# A minibinder against translation initiation factor 1A

The starting design is a helical minibinder of 74 residues, and the model cannot place it reliably on its target, translation initiation factor 1A from Euryarchaeota. Every structure and outcome here comes from computation, with nothing measured at the bench.

Target sequence: MPKKRGGGEPQEVDVSRIRKPNPEEEEMFAVVDLKVGGPHLKVICEDGKERLARIPGRFRRRMWIKVGDVVIVKLWQYEKDKCDVVHKYSPVEVEKLKEKGYLKALEPYMGMVF

Starting binder sequence: HREGLSLEEMADFYDGMYDRYEGDPDYEEFDARFLEAMNEAGAESDAEKLAFLREQLREAEEIEARMAAKRAAQ

The two are predicted to dock like this:
Amino acid sequence: MPKKRGGGEPQEVDVSRIRKPNPEEEEMFAVVDLKVGGPHLKVICEDGKERLARIPGRFRRRMWIKVGDVVIVKLWQYEKDKCDVVHKYSPVEVEKLKEKGYLKALEPYMGMVF
Amino acid sequence: HREGLSLEEMADFYDGMYDRYEGDPDYEEFDARFLEAMNEAGAESDAEKLAFLREQLREAEEIEARMAAKRAAQ
Repeated sequence: MPKKRGGGEPQEVDVSRIRKPNPEEEEMFAVVDLKVGGPHLKVICEDGKERLARIPGRFRRRMWIKVGDVVIVKLWQYEKDKCDVVHKYSPVEVEKLKEKGYLKALEPYMGMVF
Repeated sequence: HREGLSLEEMADFYDGMYDRYEGDPDYEEFDARFLEAMNEAGAESDAEKLAFLREQLREAEEIEARMAAKRAAQ
């Protein structure tokens, strides 16, 4: 198979193509702190607030979440201490987001896996 | 038969079960065991995920049979 410049593909994810939280949809970065049971998690959001997060029903068997994962959450309209998980990042994406400064507000809470 | 499904097709099968049976006590018990086993497995590769989903098929099909029997009795 021919290659354009003789090298392999870049290993690095392009940060411009990584989904970001949309503030107009009340989305923000969060880190998974604890699995509560069933579809429920405790997350620490980038505003420093711990919230109860829910994996929406149709994602429950697709979204393989573990403690320490970085996610996008969307706040509920009338109950802002609750949110839905709407996206999960891969470890490569997390490292790229961190490198580019997108996770500065979240970083104090990342790695708290005790 | 379903062992031959792709990862996405397998996930679609389980999504269909959720859509049809959420709220039923037998389904909810199955769902709780499924989610706990999924969390314990911690699959990372697509192959590991697919293997896990295949392992659940016998129980999932038993649940579908129970649901069909319930509807026939109504």

Each round makes one or more replacements in the incumbent, the best binder so far, and is compared with it.

## Round 1: F34M

F34M, in the binder's second helix, leaves computed binding about level. The flexible methionine lies against target R61, whereas the phenylalanine had no dependable placement. That contact brings no clear gain, so F34 stays.

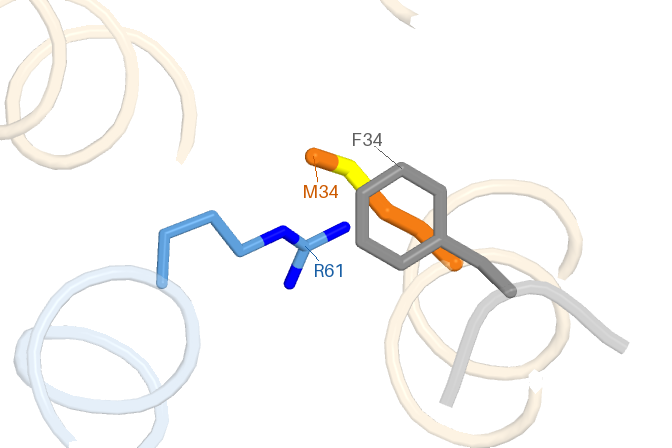
F34M beside target R61, with the old side chain gray, the new one orange and target residues blue. In every panel, a dashed line is a polar contact in that particular model; a bond that most other predictions lack is treated as absent in the text.

## Round 2: Y18K

With Y18K, the design ranks about the same. Trading an aromatic ring for a positive charge in the first helix leaves the binder's position just as uncertain, and the tyrosine is kept.

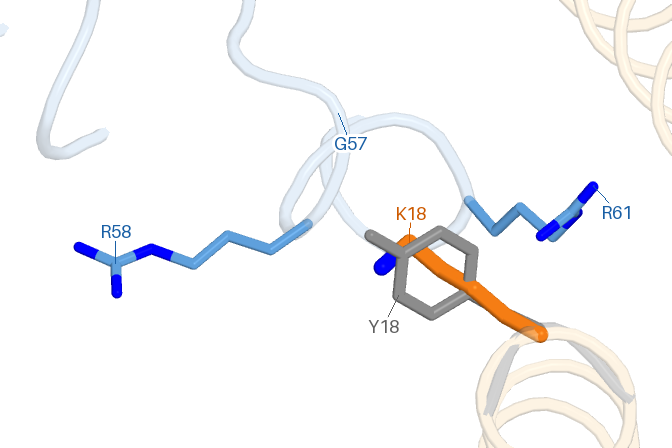
Y18K with target G57, R58 and R61, the old binder laid onto the new pose.

## Round 3: M38F

M38F makes no real difference to the modelled interaction. Phenylalanine offers a broader, stiffer surface in the second helix, but neither version docks convincingly. The starting design remains the incumbent.

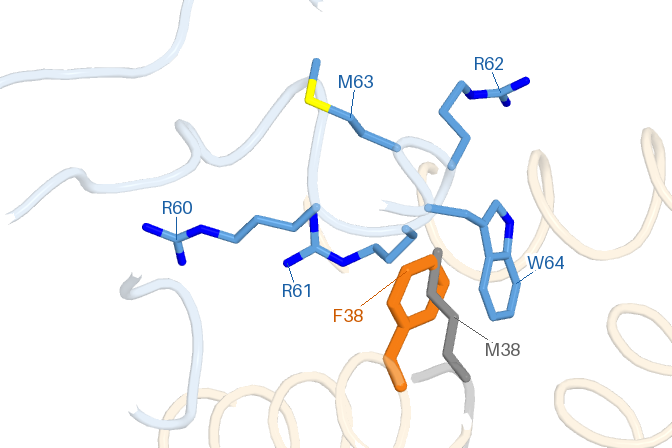
M38F with the target stretch from R60 to W64.

## Round 4: K49M

K49M gives a poorer predicted binder and is dropped. It removes a positive charge from the third helix, but with both poses uncertain, no contact can explain the decline.

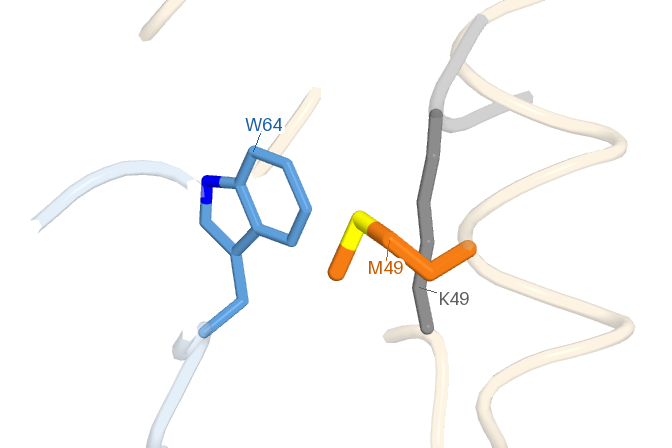
K49M near target W64.

## Round 5: L35F

After L35F, computed binding is essentially unchanged. A larger hydrophobic side chain at this second-helix position does not settle the binder on the target, so leucine stays.

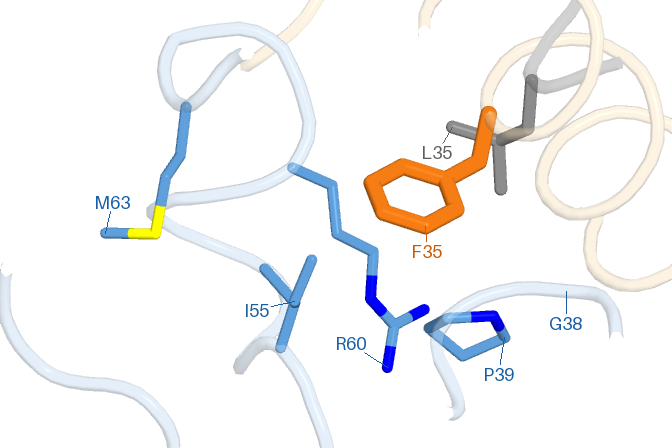
L35F with target G38, P39, I55, R60 and M63.

## Round 6: N39D

N39D ranks about level with the incumbent. Swapping an amide for a similarly sized acid in the second helix leaves the docking unresolved, and the replacement is set aside.

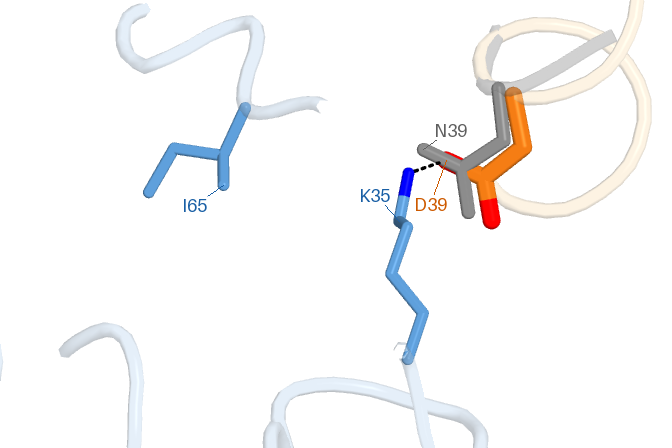
N39D with target K35 and I65.

## Round 7: D12E

D12E is predicted to leave the stability of the complex much as it was. This first-helix acid keeps its charge and gains a little reach, but the binder still lacks a trustworthy placement. D12 is retained.

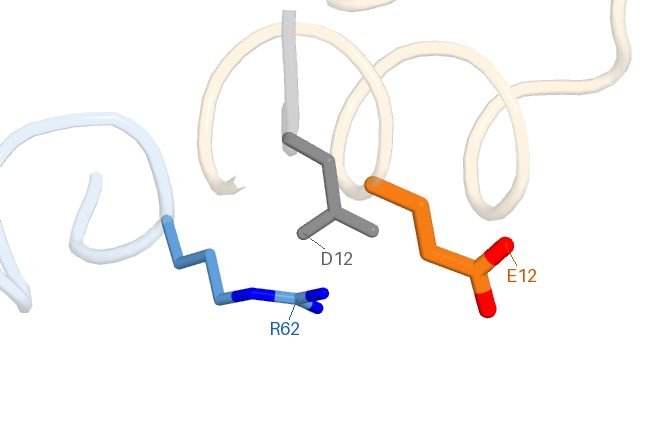
D12E near target R62.

## Round 8: L53Y

With L53Y, the modelled interaction gets far stronger, and the binder now has a defined pose. The new tyrosine in the third helix rests against target W64 and hydrogen bonds both to that residue and to the backbone of target R61.

Leucine can only offer a greasy surface. Tyrosine combines a flat ring with a hydroxyl whose hydrogen bonds are directional, which probably helps fix one orientation on this target loop. The variant becomes the incumbent.

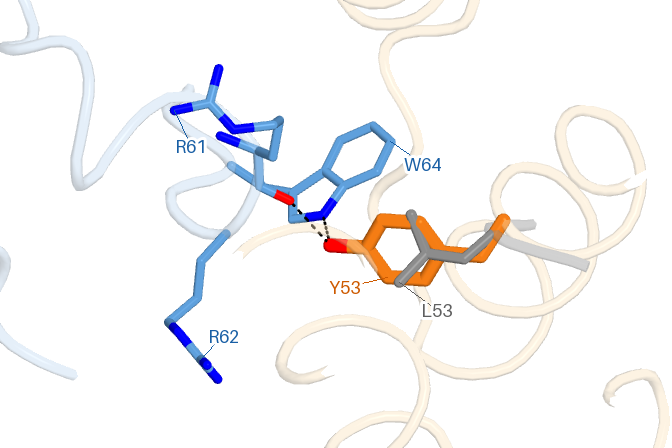
L53Y with target R61, R62 and W64.

## Round 9: L35R

L35R produces about as good a predicted binder as the incumbent. The leucine touches target R60. Arginine keeps that contact, reaches target G38 and hydrogen bonds to the backbone of target R60 and M63.

Binder E36 and N39 also gain hydrogen bonds to the backbone of target G38, and N39's backbone bonds to target K35, while binder M38 loses touch with R60. The cost of taking polar groups out of water may cancel these gains. L35 stays.

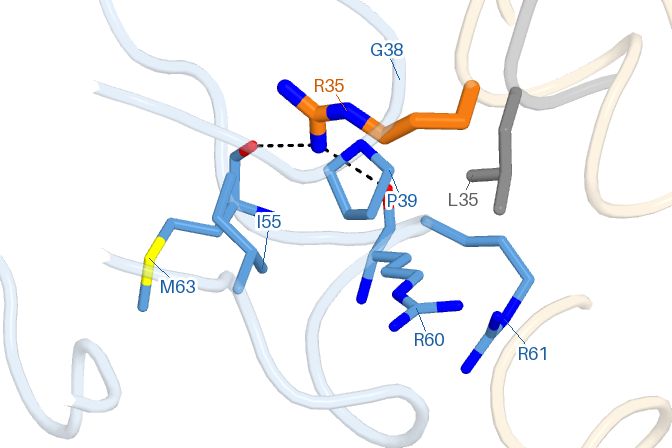
L35R with target G38, P39, I55, R60, R61 and M63.

## Round 10: D12L

Computed binding goes down with D12L. The binder's aspartate forms a salt bridge with target R62, whereas leucine finds no lasting partner. Losing the charge pair is the likely cost, and the aspartate is kept.

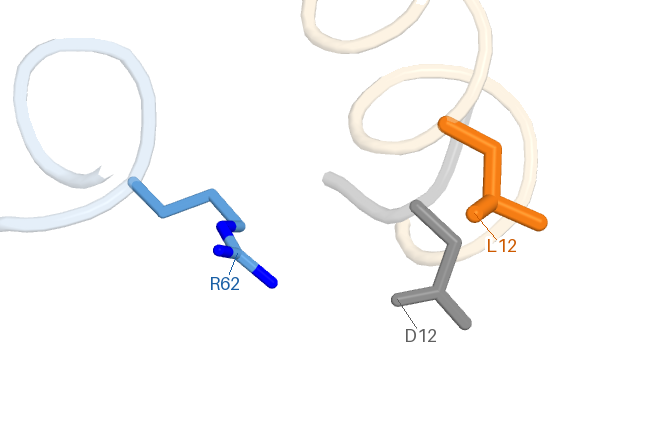
D12L beside target R62.

## Round 11: D31F

D31F is predicted to destabilize the complex severely. In the incumbent, this second-helix aspartate pairs with the positive charge of target R61. Phenylalanine cannot do so, and the model no longer places the binder reliably. The salt bridge may be an anchor, although the ring's bulk could also interfere. D31 remains.

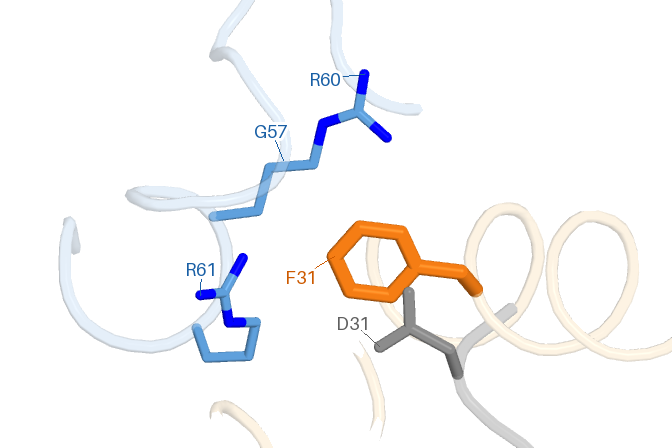
D31F with target G57, R60 and R61.

## Round 12: A11K

A11K ranks better and becomes the incumbent. The first-helix alanine touches target R62, and lysine keeps that contact while bringing a second positive charge close to it. Binder Y14 also loses its contact with target R61.

These contacts do not explain the gain. Possibly the neighbouring binder acids offset the repulsion while lysine's long chain lies usefully along the arginine.

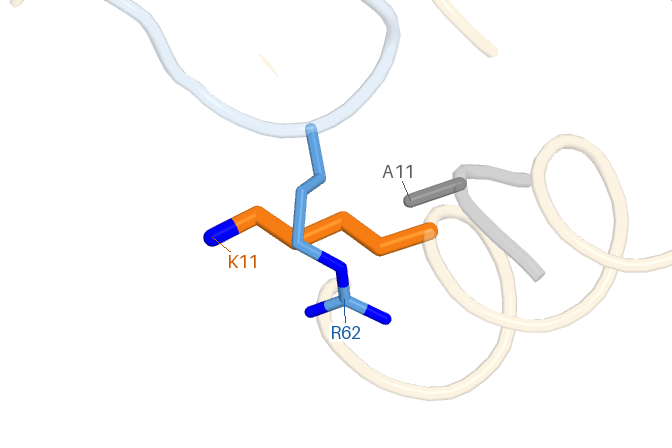
A11K beside target R62.

## Round 13: K11E

The modelled interaction gets weaker with K11E. Glutamate still touches target R62 and replaces the like-charge pairing with a salt bridge, but binder E8 loses its own bridge to that arginine. Elsewhere, binder Y14 regains target R61, and binder K49 no longer sits near the like-charged target K88.

With binder E8, D12 and D15 already serving R62, another acid may simply compete with them. An attractive pair has to be judged together with its neighbours, and K11 stays.

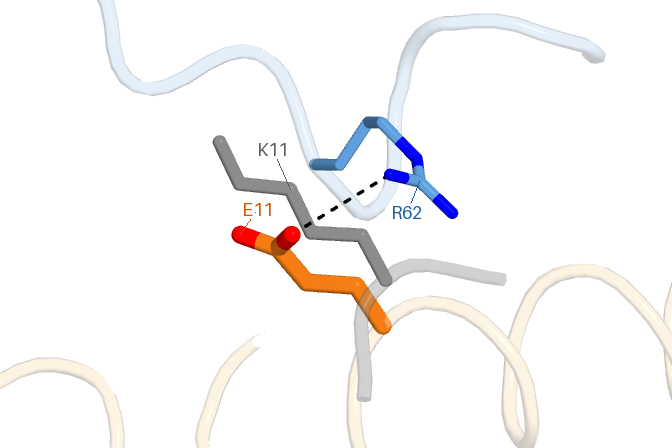
K11E beside target R62.

## Round 14: D15P

D15P makes a far poorer predicted binder. The aspartate's salt bridge to target R62 disappears, along with any dependable pose. Proline also lacks the backbone NH that a helix relies on, so lost charge and a distorted first helix could both contribute. The incumbent is unchanged.

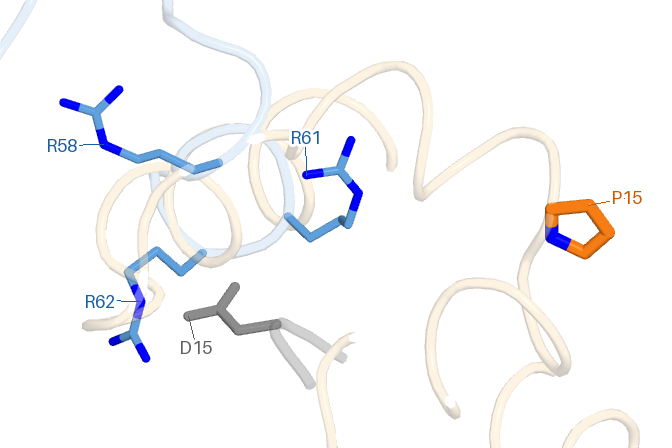
D15P with target R58, R61 and R62, the variant laid onto the earlier design's pose.

## Round 15: M38Y

Under M38Y, computed binding falls sharply. The binder's methionine nestles against target R60, R61 and W64, but with tyrosine the docking becomes uncertain. One plausible reading is that this spot cannot accommodate the polar hydroxyl at the ring's tip. The replacement is discarded.

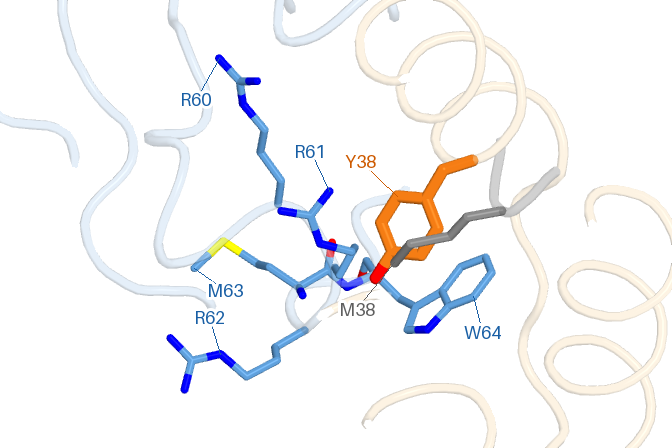
M38Y with the target stretch from R60 to W64.

## Round 16: E22K/M38F

E22K/M38F is predicted to stabilize the complex, and both replacements are carried forward. Position 22, in a binder loop, has no persistent target contact as either glutamate or lysine. At position 38, methionine touches target R60, R61 and W64, while phenylalanine covers R61, R62, M63 and W64. Binder N39 now meets target G38 and binder A41 meets W64, while binder Y18 leaves target G57 and R58.

A ring without a hydroxyl may fit this loop well, but the credit cannot be divided between the two replacements. M38F alone was neutral in round 3, in a binder that lacked Y53 and had no settled pose.

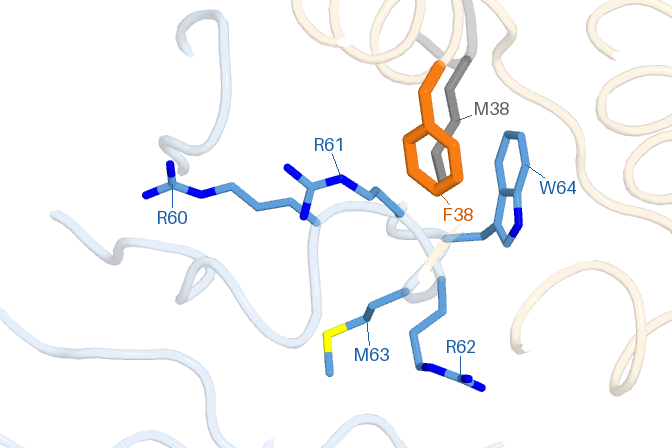
M38F with target R60, R61, R62, M63 and W64.

## The final design

The best design carries A11K/E22K/M38F/L53Y. It ranks far better than the start, and its interface is predicted with confidence.

Final binder sequence: HREGLSLEEMKDFYDGMYDRYKGDPDYEEFDARFLEAFNEAGAESDAEKLAFYREQLREAEEIEARMAAKRAAQ

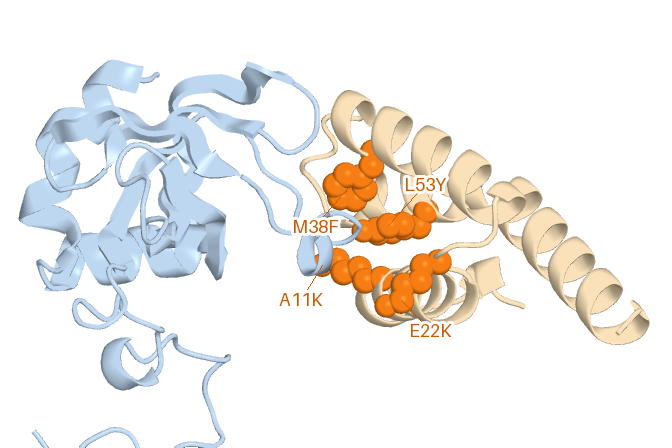
The whole final complex, with the target pale blue, the binder pale orange and the side chains that differ from the start as orange spheres.

## What this target wants

The predictions favor a binder built around the target loop from R61 to W64, with acids for the arginines and a mostly hydrophobic surface for the tryptophan. Target R62 pairs with binder E8, D12 and D15. Target R61 pairs with binder D31 and is flanked by Y18, F34, L35 and F38. Target W64 is surrounded by binder F38, A41, A43, K49, F52 and Y53.

The clearest predicted gain comes from tyrosine at binder position 53, which offers both a ring and hydrogen bonding. The models also favor keeping acids at 12, 15 and 31, and prefer lysine to alanine or glutamate at 11. Position 38 suits a nonpolar side chain, with phenylalanine favored when accompanied by K22, while position 35 tolerates leucine or arginine.

The predictions argue against hydrophobic replacements for binder D12 and D31, proline at 15, tyrosine at 38 and an extra acid at 11. Less certainly, they disfavor methionine at 49. Additional hydrogen bonds or salt bridges do not by themselves raise computed binding, so each is best weighed against the contacts it displaces.